# A minibinder at the surface of shikimate kinase

The surface in question combines β-strands, neighbouring helices and loops of shikimate kinase from *Paenibacillus*. The binder is a 72-residue miniprotein.

Target sequence: MMNYANKNIILVGMMATGKSTVGALLAEELGYELVDLDHVIIQQKGRSIAELFAEGGEEYFRRIESAVLKDVLEGEGRIISTGGGAVLAPGNADMMLQHGFVVALTASEDAIIA

Starting binder: MTEEEKVAEFIIENLDPEEKQLYLELDEDGNVKRAYIARDDEKLVAEELENSSPGDAVEFIKAGLKYIEENQ

This is the structural model for those sequences.
Amino acid sequence: MMNYANKNIILVGMMATGKSTVGALLAEELGYELVDLDHVIIQQKGRSIAELFAEGGEEYFRRIESAVLKDVLEGEGRIISTGGGAVLAPGNADMMLQHGFVVALTASEDAIIA
Amino acid sequence: MTEEEKVAEFIIENLDPEEKQLYLELDEDGNVKRAYIARDDEKLVAEELENSSPGDAVEFIKAGLKYIEENQ
């Protein structure tokens, strides 16, 4: 059994289907808890992401997203699937690097290598 | 520049490549087309992409975790 119990794995990037598929398999393989950041936000707020944007705009949503991300990252042994723009919010990337192993999922190699 | 390209470029420029992040290029079905561990392991990871699957993405991530553990 492979056990990376203290290191969270944080999936970033715009490839939502890849994040959920890879995240689920990874959680099963490692025995980690799978945490979908958008799902946690929706459950805590009782609102869809679209509704949150409609209620207070992107800045409002990003504040909520960053707060929930901080709470989720305090744990250990989690696969954390983030929303596509989460890594862009100020301070989020630093939190991710401080609390785990970052895996970026993208559709284009050229954007990453450049 | 697309939002996808902006996110990827931000990751490269602002996540420290010496922290050994893993970059996965996926197709629409979640199969891995390419995988990179920053600049340190490009050659090793790139040669395994032609027959990849979502399970192969998991193996690349496990290899990356092991690499980071061994180099901490």

All structures and outcomes here are computed predictions about the interface, not measurements. Each step mutates the running best, initially the starting binder, which has no reliable placement on the target.

## The binder's helices

Does G55E improve recognition of the target? No; predicted recognition is about the same. In the binder's second helix, Glu55 supplies a side chain that rests on target Leu25, but this brings no clear benefit, and the mutation is set aside.

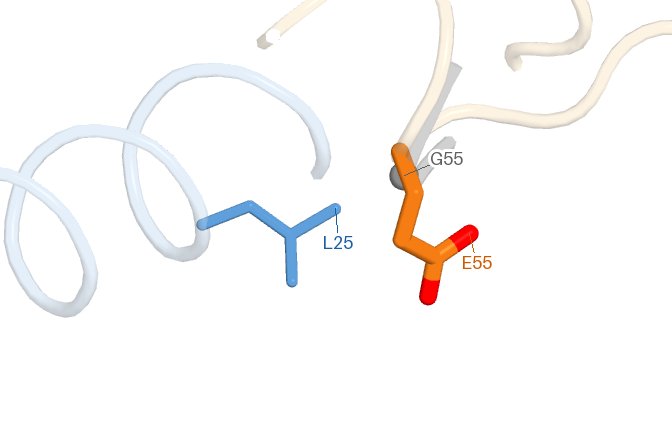
G55E beside target Leu25, with the old side chain gray, the new one orange and target residues blue. Here and below, any dashes link polar atoms that lie close in one sampled model; the discussion ignores those that don't recur across predictions.

Is E4K an improvement over the running best? Yes, a large predicted improvement, and it is kept. The binder now has a credible pose, although Lys4, in its first helix, makes no lasting target contact. Direct contacts do not explain why this charge reversal helps.

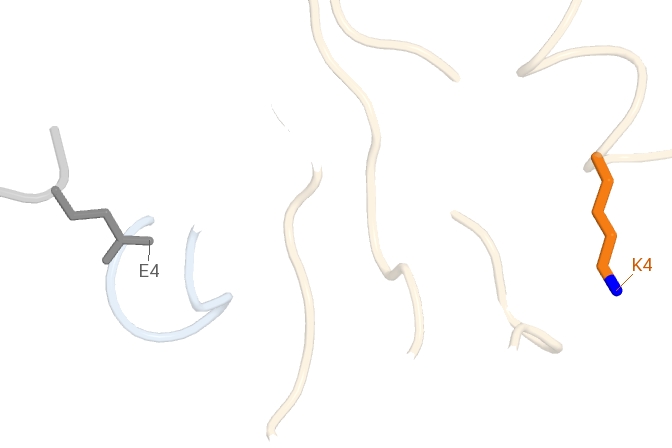
E4K, with the old binder laid onto the new pose and no target residue close enough to draw.

True or false: G55E strengthens binding now that Lys4 is present. True, predicted binding improves, and it is carried forward. Gly55 only grazed target Leu25, whereas glutamate packs against it, plausibly through its methylene groups. Binder Lys20 also gains hydrogen bonds to target Leu97 and Val102 and contact with Phe101, while binder Leu65 leaves target Ile9. A mutation's value can depend on its background.

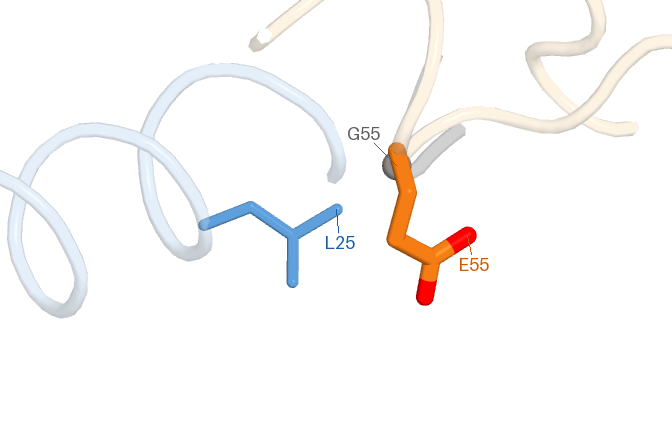
G55E beside target Leu25.

## The loops and strands and their surroundings

What is the verdict on K20V+L65V: a help, a hindrance, or neither? A large hindrance to predicted binding. Binder Val20 touches target Val102 and Ala104, but lysine's hydrogen bonds to Leu97 and Val102 vanish and the pose shifts. Binder Val65 retains leucine's partners, target Tyr4 and Phe101. Suspicion falls on position 20, though this pair cannot settle it.

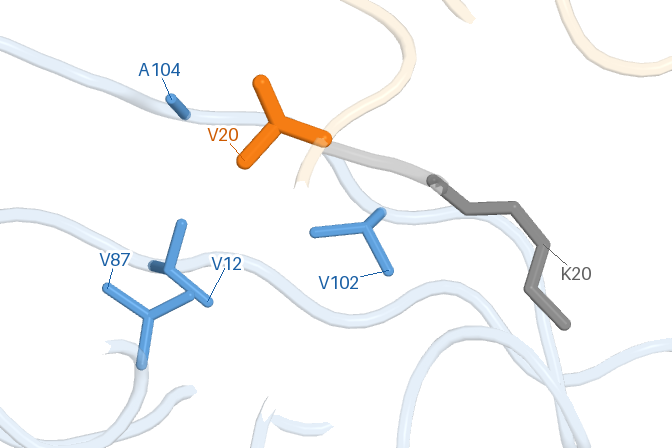
K20V with target Val12, Val87, Val102 and Ala104, the old binder laid onto the new pose.

True or false: D41G+Y67L makes a weaker binder. False, it is predicted to bind more strongly, and both mutations stay. Neither the loop position, 41, nor the helix position, 67, steadily touches the target before or after, and binder Glu69 loses contact with target Tyr4. The contacts leave the gain unexplained, and neither mutation can claim it alone.

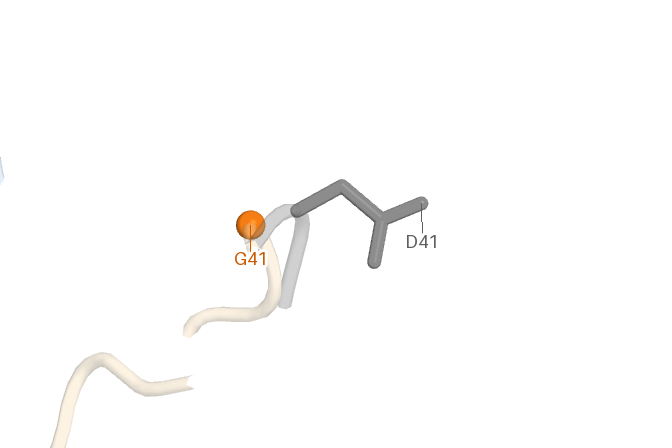
D41G, with no target residue near enough to show.

How does K20V alone compare with the running best in affinity? It falls far short in the prediction. Binder Lys20 lay against target Leu97 and Phe101 and hydrogen-bonded to the backbones of Leu97 and Val102. Valine merely brushes Phe101, the pose moves, and binder Leu22 also loses its backbone bond to target Val102. The long lysine probably helps seat the loop leading into the binder's first strand.

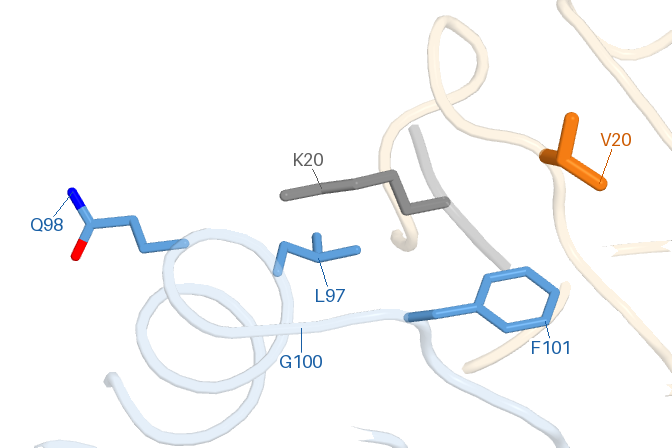
K20V with target Leu97, Gln98, Gly100 and Phe101.

Does K43M+A57I confer better recognition? No, modelled recognition worsens sharply. Binder Met43 touches target Glu109 and Ile113 but, being neutral, cannot keep lysine's salt bridge to Glu109. In the second helix, Ala57 sat against target Val22, whereas the bulkier isoleucine meets Leu25 in a shifted pose. Lost charge pairing, crowding or both could be responsible.

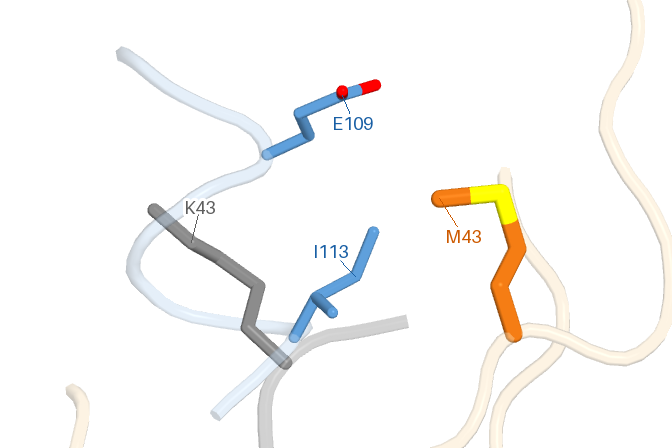
K43M with target Glu109 and Ile113, the old binder laid onto the new pose.

Is L26W an improvement over the running best? No, predicted binding suffers a large setback. Tryptophan keeps this strand position's contact with target Leu105 and backbone bond to Thr106, and also reaches Met15, Gly18 and Val22. But the binder shifts, parting its Tyr36, Ala57 and Lys62 from target Ile112, Val22 and Leu30, respectively. The large ring seems to win local contacts at the expense of the overall fit.

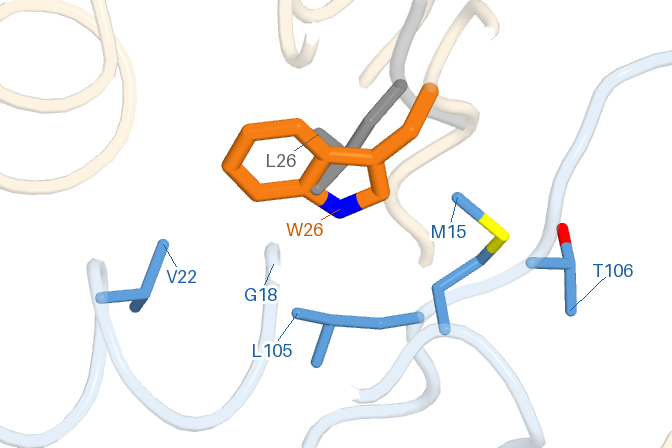
L26W with target Met15, Gly18, Val22, Leu105 and Thr106.

## Around target Phe101

True or false: G64P strengthens binding. False; computed binding gets weaker. Proline sits against target Phe101, which glycine hardly reached, while binder Lys20 stops packing on target Leu97. Proline lacks the backbone NH used in helical hydrogen bonding, so it may distort the second helix.

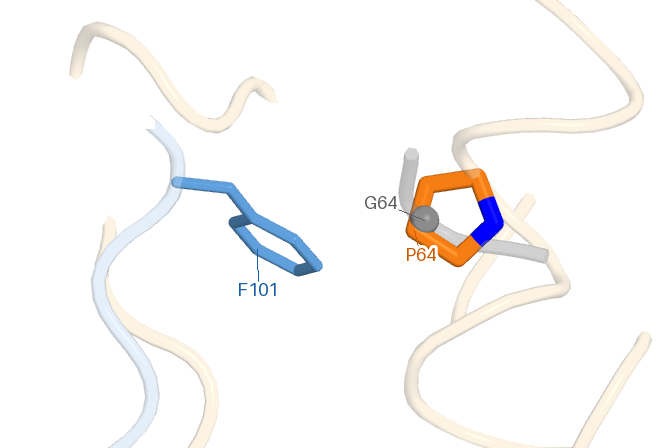
G64P beside target Phe101.

Is Q21S+G64W a help, a hindrance, or neither? A major hindrance, by prediction. Binder Gln21 touched target Leu97, whereas serine touches Val102. Binder Trp64 replaces glycine's glancing contact with packing on target Phe101 and Val103, but the pose shifts and binder Leu15 and Leu22 lose Phe101. Position 64 may have little spare room, though the serine could also contribute.

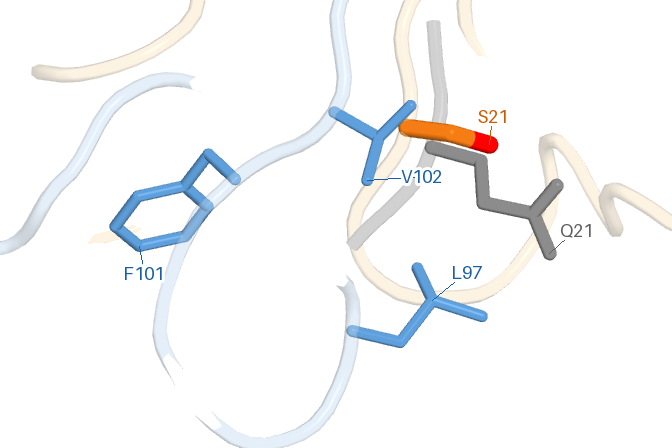
Q21S with target Leu97, Phe101 and Val102.

True or false: L15F makes a weaker binder. True, it is predicted to be weaker. Both side chains reach target Phe101 from a binder loop, so the ring adds no new partner, while binder Tyr36 loses target Ile112. Leucine's smaller, branched shape may fit more easily.

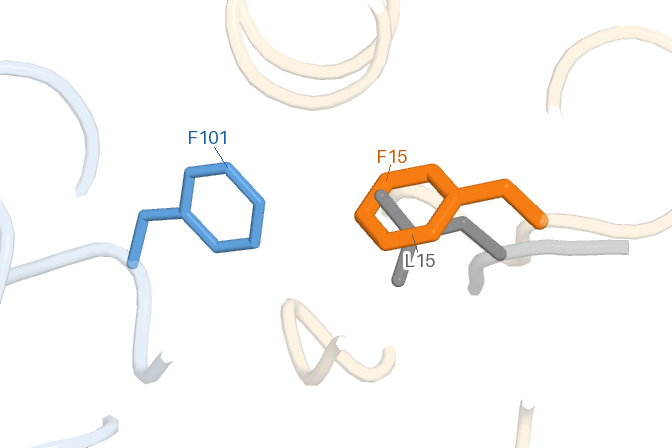
L15F beside target Phe101.

How does L65M compare with the running best? Its expected affinity falls short. Methionine keeps leucine's contact with target Phe101 and adds Ile9, so contacts alone do not account for the decline. Its greater flexibility is one possible cost.

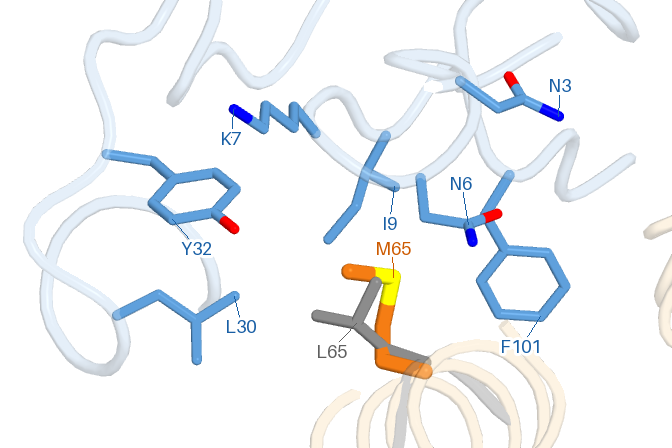
L65M with nearby target residues including Ile9, Leu30, Tyr32 and Phe101.

Does I61Q improve recognition of the target? No, predicted recognition is far worse. Binder Ile61 nestled among target Ile9, Leu26, Phe101 and Val103, bridging helix and sheet. Glutamine holds no stable contact, and the binder adopts a different pose. A polar amide is probably a poor match for this hydrophobic hollow.

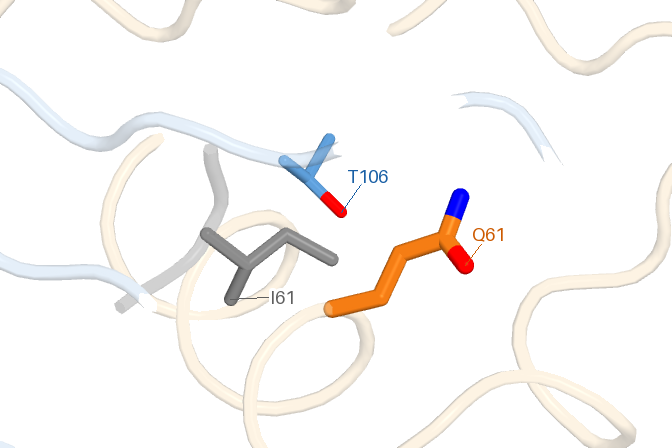
I61Q with target Thr106, the old binder laid onto the new pose.

## Along the target's strand and helix

Is L22W+L24N an improvement over the running best? No, it is a severe predicted setback. Binder Leu22 touched target Phe101, and binder Leu24 touched Val103 and Leu105, while their backbones bonded to target Val102, Ala104 and Thr106. The variant cannot be placed reliably. Tryptophan's bulk or asparagine's polarity and low strand preference could disrupt this pairing.

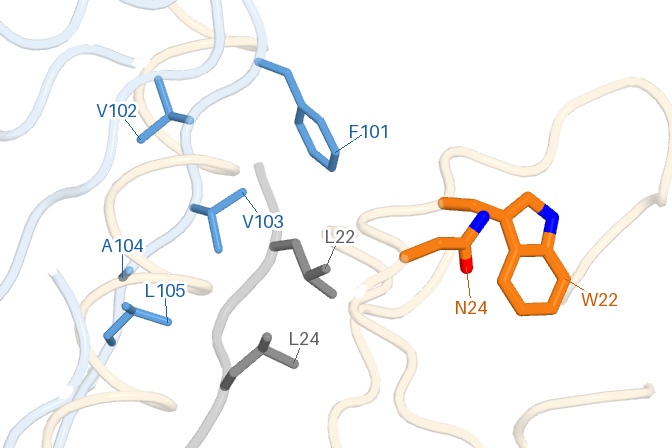
L22W+L24N with target Phe101 through Leu105, the variant laid onto the earlier design's pose.

True or false: P54Q+K62D strengthens binding. False; modelled binding is much weaker, with no dependable pose. Binder Pro54 rested on target Thr21, while binder Lys62 touched target Leu30 and formed a salt bridge with Glu29. Aspartate would put like charges together, a plausible penalty that cannot be separated here from losing the proline.

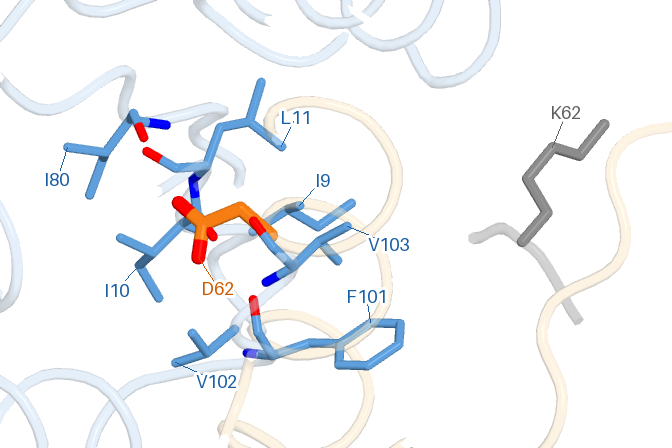
K62D with target residues including Ile9, Phe101 and Val103, the variant laid onto the earlier design's pose.

What is the verdict on Y23L+E55K? A large hindrance to predicted binding. Binder Leu23 keeps tyrosine's contact with target Ala104 but misses Ile112. Binder Lys55 only skims target Leu25 and Glu29, where glutamate packed on Leu25. The pose shifts, and binder Leu15 and Lys20 lose contacts with target Phe101 and Leu97, respectively. Reduced packing at either mutated site may be the cause.

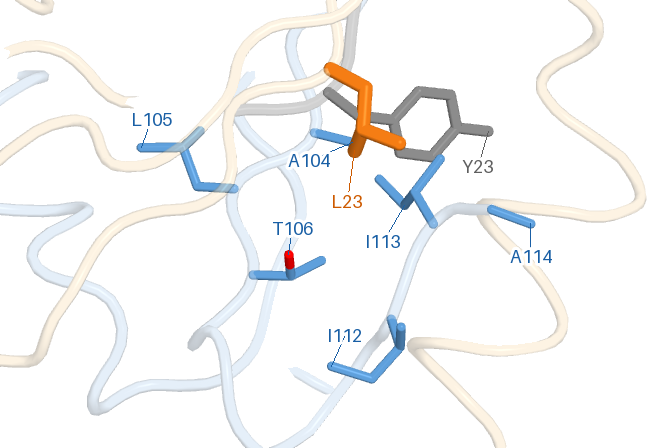
Y23L with target Ala104 through Thr106 and Ile112 through Ala114.

## The whole interface

The best design overall is E4K+D41G+G55E+Y67L. It is predicted to bind far better than the start, with moderate confidence in its interface.

Final binder: MTEKEKVAEFIIENLDPEEKQLYLELDEDGNVKRAYIARDGEKLVAEELENSSPEDAVEFIKAGLKLIEENQ

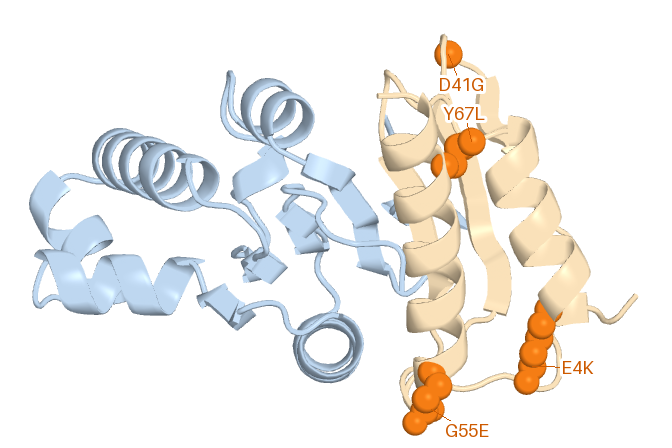
The final complex, with the target pale blue, the binder pale orange and side chains that differ from the start as orange spheres.

The predictions favor a binder strand paired with the backbone of target Val102, Ala104 and Thr106. It carries leucines at 22, 24 and 26 and a tyrosine at 23 that reaches target Ile112, with Lys20 securing the preceding loop. Alongside it, they favor aliphatic side chains around target Phe101: binder Ile61 in the hydrophobic hollow, plus Leu15 and Leu65.

At the margins, the favored design sets Glu55 against target Leu25 and pairs Lys43 and Lys62 with target Glu109 and Glu29, though neither lysine is tested alone. It also retains Lys4 and the Gly41 and Leu67 pair, which help without steady contact.

The predictions argue against valine at 20, tryptophan at 26, a polar amide at 61 and proline at 64, and more tentatively against bulk at 57 and 64. Above all, they disfavor local contacts gained by displacing the rest of the interface.